Researcher: The target is an HTH luxR-type domain-containing protein from Comamonadaceae: MNTLSSVTPDVDPVQFLQIAGQGAQLRSHADLWRWLQGDVQRWLPHDILLVGWGDFRAGDLQYDIVSSLPGLRTHLCPASRIAPLVNYFRDCWVAALSQPCQLDISGCGQLLGEAGQGWAPAPGTPGMQTALVHGVGDGRMGGERIFAALSSDLAPAGGASALKLLVPFIDSALRRMPPAPMRQPGAERTQVEQMVVRLGQLSERERQIMVWVAMGKTNPEIGCILHISEFTVKNHMKSIFSKLDVTNRAQAVAKLTRMSAYA

The starting nanobody is: QVQLVETGGGLVQPGGSLRLSCTASGFTFEDSWYHWVRQAPGKGLEWLSGILLDGDNTFYADSVKGRFTISRDNAKNTLYLQMNSLQPDDTAVYFCAKETVSLMSPNTDYWGQGTQVTVSS

Here is the predicted structure of the unmutated complex.
Amino acid sequence: MNTLSSVTPDVDPVQFLQIAGQGAQLRSHADLWRWLQGDVQRWLPHDILLVGWGDFRAGDLQYDIVSSLPGLRTHLCPASRIAPLVNYFRDCWVAALSQPCQLDISGCGQLLGEAGQGWAPAPGTPGMQTALVHGVGDGRMGGERIFAALSSDLAPAGGASALKLLVPFIDSALRRMPPAPMRQPGAERTQVEQMVVRLGQLSERERQIMVWVAMGKTNPEIGCILHISEFTVKNHMKSIFSKLDVTNRAQAVAKLTRMSAYA
Amino acid sequence: QVQLVETGGGLVQPGGSLRLSCTASGFTFEDSWYHWVRQAPGKGLEWLSGILLDGDNTFYADSVKGRFTISRDNAKNTLYLQMNSLQPDDTAVYFCAKETVSLMSPNTDYWGQGTQVTVSS
Repeated sequence: MNTLSSVTPDVDPVQFLQIAGQGAQLRSHADLWRWLQGDVQRWLPHDILLVGWGDFRAGDLQYDIVSSLPGLRTHLCPASRIAPLVNYFRDCWVAALSQPCQLDISGCGQLLGEAGQGWAPAPGTPGMQTALVHGVGDGRMGGERIFAALSSDLAPAGGASALKLLVPFIDSALRRMPPAPMRQPGAERTQVEQMVVRLGQLSERERQIMVWVAMGKTNPEIGCILHISEFTVKNHMKSIFSKLDVTNRAQAVAKLTRMSAYA
Repeated sequence: QVQLVETGGGLVQPGGSLRLSCTASGFTFEDSWYHWVRQAPGKGLEWLSGILLDGDNTFYADSVKGRFTISRDNAKNTLYLQMNSLQPDDTAVYFCAKETVSLMSPNTDYWGQGTQVTVSS
């Protein structure tokens, strides 16, 4: 359980107002990212910012991963790992009576950087040590938004207070951003890129196996086709199930078929 | 129209060097992250390198660290990959990829068509 700190800001009010004022003037996603990775980092050092929103209890949870680390992107990390983490942070924040909290997350292992990411692994992503969590909204109305600043270092003194002060401005800036530009020409390219990322999680041998699985071949038949043992095929199937986050052949075929239907 | 066009591929002898270019048009070049990714024959995609908005933050896969250098010239809307000490297992199609900086919205990635690099004696 976290330790609730007394809310006594250890910040220069003039400098804080300058940072907040910068946030209020942002007009593009790139400028927002520059601000989050620039002046905001001086007040709130962190490696990963997780943002969660939606209906936490009804399973309609949305989240976004904001990080400069390569491969740590929302669409590249499995929901099976991220959603429970966001829910855990929300539960801790609620238990802290909606006050900011600091959590020791060193025991959670490599959170995002060693997920079965596709083509963009996060090489050498450090293990996260601490999370600073705060949120906004009314739990009665189901409009909560949770902000978790994860760091590979111990949080500095006053970090929870800094997060409390910054969250309303970060939230406002995020909500003011225009929709991402739509990619009109080559819409199939976006889906193909996502398919390539997901297929990139599979080795070349695993992809070859999944082609024959989709054609209805049995493991012994696949072994004959690919000149490998049935035991080797079964081991590849276990790896495939893990990488696709499925539990059986039918789910694997369905998932891969939906991934390739556009390509 | 968003376009990414890779150039600079070709045939090179082992130990040689090539510089790939990726010319971008149809969007604000300096407001995106860029990556180089390759696909060798019969293999999956391999991420090689990434570069953030201002060029100060670069990242490399262990397989190419020390041999390849990613850079960007925002004035020319061009991404570069300098490849030195090339070996036959560097033979692949090389893609540049644009990663849209998008927060609280679905990400979109855009890819070039690729350029072939063949390392053979």

Modeller: All structures and binding effects are predictions from computer-generated interfaces, not measurements.

Researcher: What happens with binder Glu99 to Asp, Leu103 to Trp and Tyr110 to Phe?

Modeller: Glu99 salt-bridges target Arg73, Leu103 nestles against target Leu32, Val66 and Leu174, and Tyr110 meets target Arg183. The mutant is expected to be a much weaker binder than the start. It cannot be placed reliably; tryptophan may be too bulky.

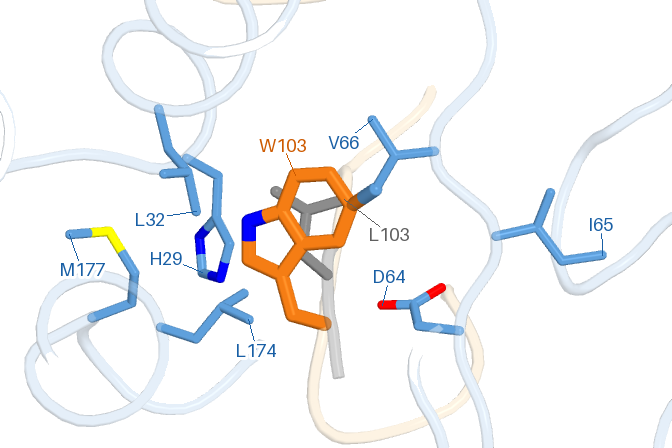
Leu103 to Trp near target Leu32 and Val66, with the old side chain gray, the new orange and the target blue. The close-ups each come from a single predicted structure, whose polar contacts are dashed; the text follows the consensus of the predictions, so the two can differ.

Researcher: And Leu53 to Ser, Phe59 to Tyr and Met104 to Asp?

Modeller: Leu53 touches target Ala30, Trp33 and Arg34, Phe59 target Pro70, and Met104 target Trp53 and Leu174. The predicted loss is large. The geometry is uncertain, but serine and aspartate may sacrifice nonpolar packing.

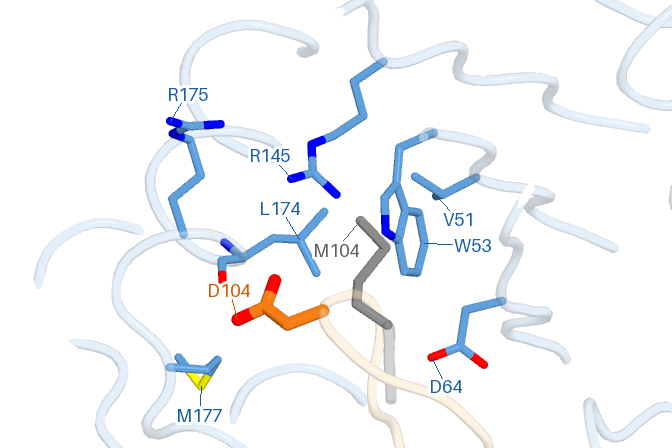
Met104 to Asp near target Trp53, Asp64 and Leu174.

Researcher: Leu53 to Trp with Leu103 to Tyr?

Modeller: Both leucines lie against the target helix around Leu32 and Trp33. This is a far poorer predicted binder. No dependable arrangement emerges, perhaps because the rings crowd that helix.

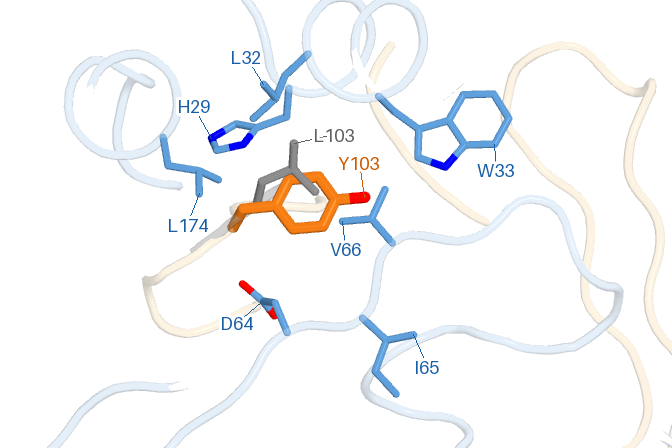
Leu103 to Tyr near target Leu32 and Trp33.

Researcher: Val101 to Thr with Tyr110 to Phe?

Modeller: Val101 rests on target His29, Ala30 and Trp33, and Tyr110 on target Arg183. A large predicted loss leaves the start as the incumbent. Placement is unclear, though burying threonine's hydroxyl could be costly.

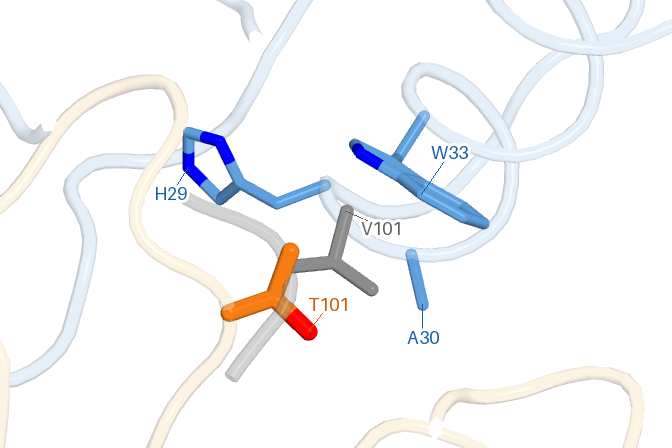
Val101 to Thr near target His29, Ala30 and Trp33.

Researcher: Leu52 to Asp, Met104 to Thr and Asp109 to Ile?

Modeller: Leu52 touches target Trp33 and Ser68, Met104 supplements its packing with a backbone hydrogen bond to target Asp64, and Asp109 grazes target Trp119. This mutant is expected to be a much stronger binder and becomes the incumbent.

The binder shifts, with Asp52, Thr104 and Ile109 meeting target Trp33, His29 and Trp119 respectively, and binder Asp54 gaining a salt bridge to target Arg34. Isoleucine plausibly suits the tryptophan ring better than a charge does, but no mutation can be credited alone.

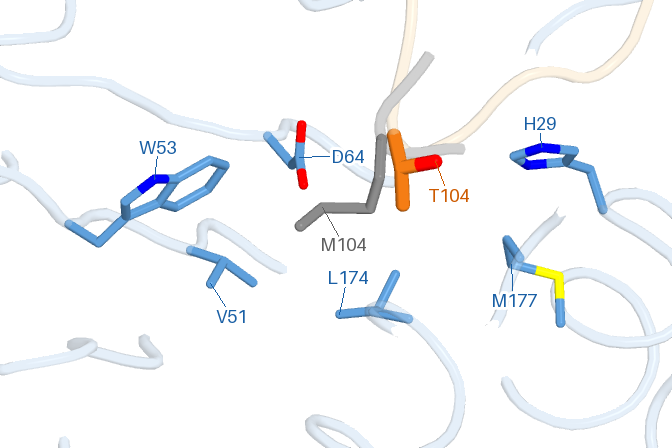
Met104 to Thr near target His29, Trp53 and Asp64.

Researcher: From there, Asp52 to Tyr and Leu53 to Trp?

Modeller: Both CDR2 residues contact target Trp33. The result is a large predicted loss. There is no trustworthy structure, but neighbouring large rings may not fit.

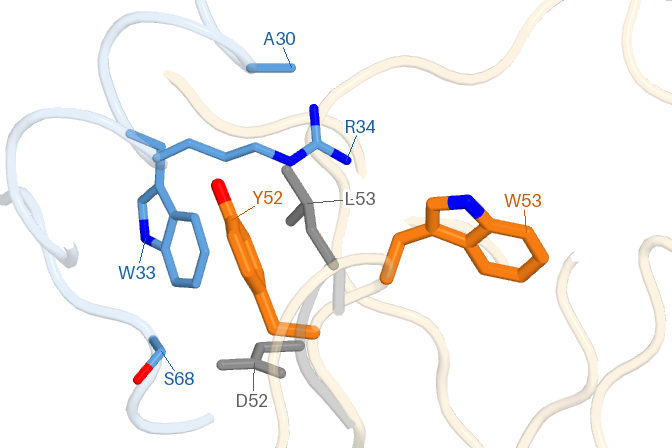
Asp52 to Tyr and Leu53 to Trp, overlaid on the earlier pose near target Trp33 and Arg34.

Researcher: Phe59 to Asp, Pro106 to Glu and Ile109 to Ala?

Modeller: Phe59 covers the target's Ser68–Pro70 loop, Pro106 brushes target Ala180, and Ile109 meets target Trp119. This is a much poorer predicted binder. Its position is unresolved; losing two hydrophobic side chains could be responsible.

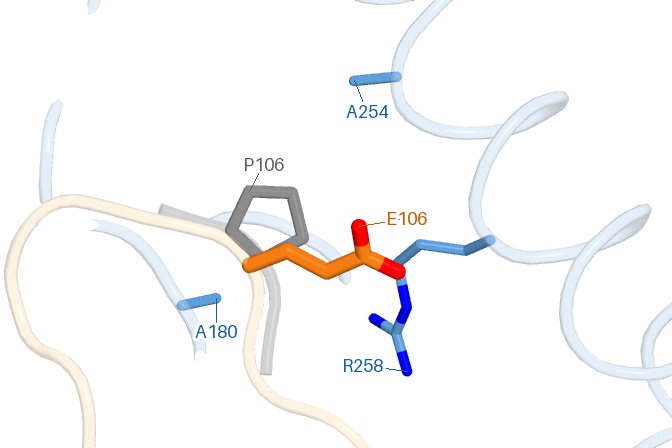
Pro106 to Glu, overlaid on the earlier pose near target Ala180.

Researcher: Val101 to Leu with Leu103 to Asn?

Modeller: In CDR3, Val101 touches target His29 and Ala30, and Leu103 target Leu32, Trp33 and Val66. The predicted loss is large. New contacts are uncertain, but leucine may crowd the helix, and asparagine seems too polar for its surroundings.

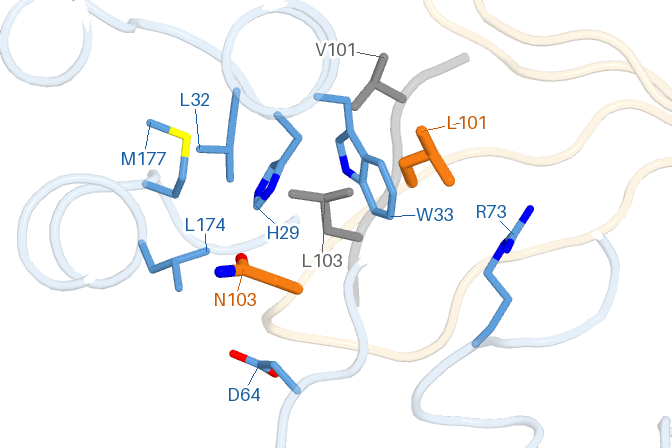
Val101 to Leu and Leu103 to Asn near target His29, Leu32 and Trp33.

Researcher: Asp31 to Leu, His35 to Leu and Leu103 to Glu?

Modeller: Asp31 salt-bridges target Arg34, His35 touches target Trp119, and Leu103 occupies the target's Leu32 patch. The mutant is expected to be a far weaker binder. It finds no convincing fit, possibly because it removes a charge pair and buries a carboxylate.

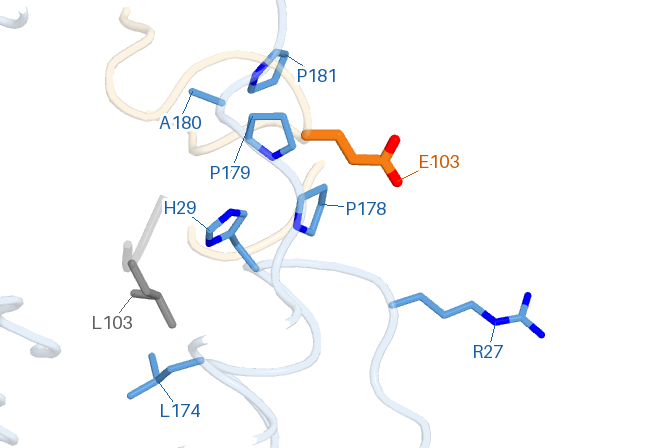
Leu103 to Glu, overlaid on the earlier pose near target His29 and Leu174.

Researcher: Binder Trp33 to Phe with Ser102 to Thr?

Modeller: Binder Trp33 lies against the target's Trp33 and Arg73, while Ser102 skims target His29 and Ala180. This is a predicted gain, and both mutations join the incumbent.

As the binder resettles, Phe33 keeps those partners and adds target Ser68, while Thr102 stays peripheral. Target Trp33 gains contact with binder Val101 and loses binder Leu53. The smaller ring may seat better, though its effect is not isolated.

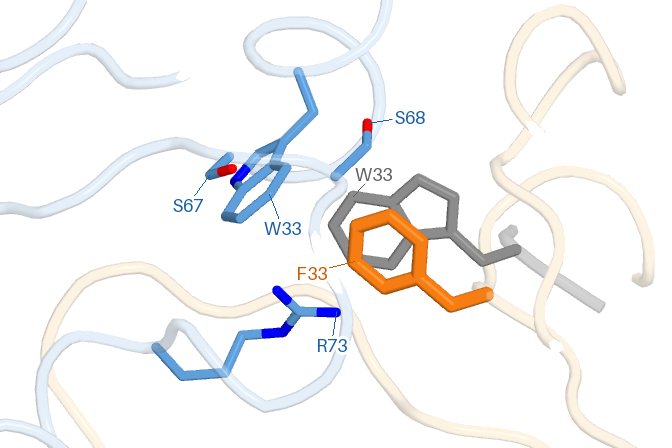
Binder Trp33 to Phe near target Trp33, Ser68 and Arg73.

Researcher: Phe33 to Tyr, Phe59 to Ile and Ser105 to Asp?

Modeller: Both phenylalanines touch the target's Ser68 loop, and Ser105 grazes target His75 and Ala180. This is a far poorer predicted binder. Tyr33 only skims its partners, Ile59 keeps just target Pro70, and binder Pro106 and Asn107 lose their packing and hydrogen bond with target His75. Looser aromatic packing may contribute.

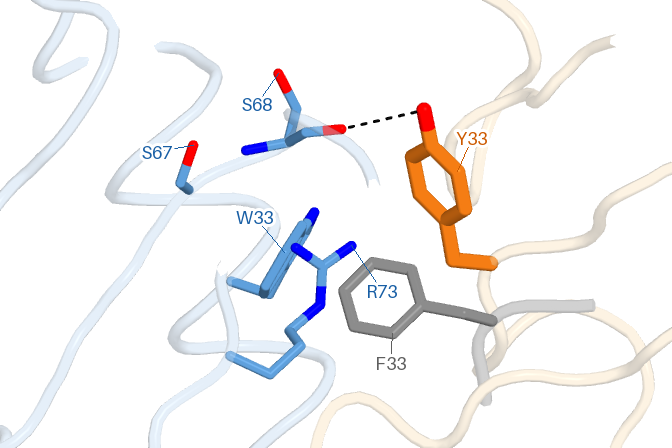
Phe33 to Tyr near target Trp33, Ser68 and Arg73.

Researcher: Ser105 to Trp, Ile109 to Met and Tyr110 to His?

Modeller: Ile109 rests on target Trp119, while Ser105 brushes target His75 and Tyr110 target Gln184. A large predicted loss follows. Trp105 hardly engages, Met109 and His110 hold no lasting contact, and binder Trp47 slides off target Trp119 onto Ala122 and Pro123. Uncovering Trp119 probably hurts.

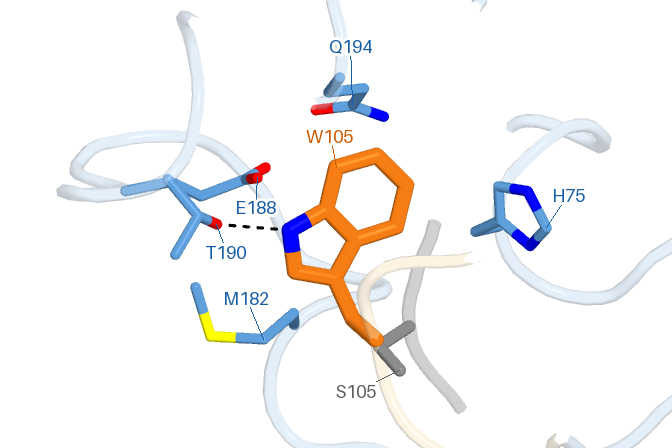
Ser105 to Trp near target His75, with the old binder overlaid on the new pose.

Researcher: Asp54 to Ser with Glu99 to Ser?

Modeller: These acids pair with target Arg34 and Arg73 respectively. The mutant is expected to be a much weaker binder. Neither serine keeps a steady partner, and binder His35 and Trp47 leave target Trp119, suggesting that one or both salt bridges orient the binder.

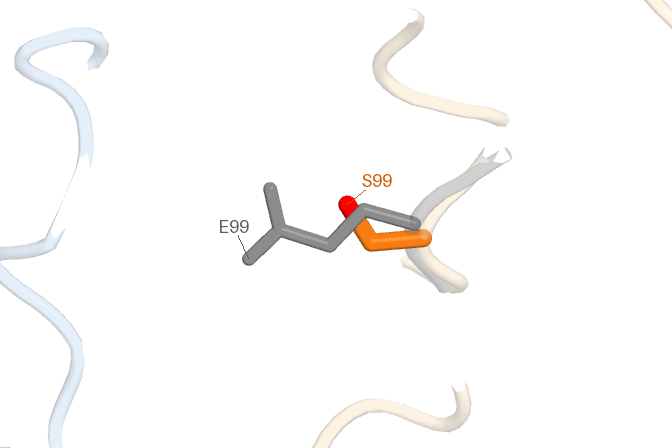
Glu99 to Ser, with the old binder overlaid on the new pose and no target residue close enough to draw.

Researcher: Leu103 to Phe with Thr108 to Ser?

Modeller: Leu103 now touches target Leu32, Trp33 and Met177, and its backbone hydrogen-bonds to target His29 and Thr74; Thr108 has no regular partner. This is a poorer predicted binder. Phe103 reaches target Val66 but loses Met177 and the Thr74 bond, so the ring may displace the loop.

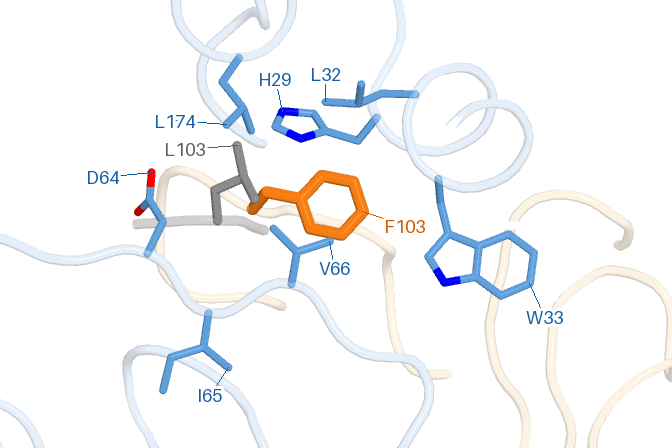
Leu103 to Phe near target His29, Leu32 and Val66.

Researcher: Which design is best overall?

Modeller: The one carrying Trp33 to Phe, Leu52 to Asp, Ser102 to Thr, Met104 to Thr and Asp109 to Ile: QVQLVETGGGLVQPGGSLRLSCTASGFTFEDSFYHWVRQAPGKGLEWLSGIDLDGDNTFYADSVKGRFTISRDNAKNTLYLQMNSLQPDDTAVYFCAKETVTLTSPNTIYWGQGTQVTVSS

It is expected to be a much stronger binder than the start, with moderate confidence in its modelled interface.

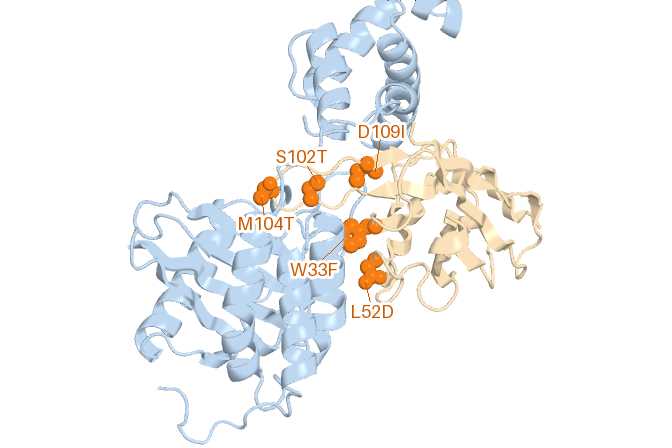
The final complex, with the target pale blue, the binder pale orange and mutated side chains as orange spheres.

Researcher: What does this target want from a binder?

Modeller: The predictions favor acids at binder positions 31, 54 and 99, facing target Arg34 and Arg73, and phenylalanines at 33 and 59 along the target's Ser68 loop. They favor aliphatic Leu53, Val101 and Leu103 against the target's His29–Arg34 helix, and Ile109 joining binder His35, Val37, Trp47 and Trp111 around target Trp119.

They disfavor bulky or polar replacements at those aliphatic sites, and removing the acids. Since the mutations came in groups, each single-position preference remains an inference.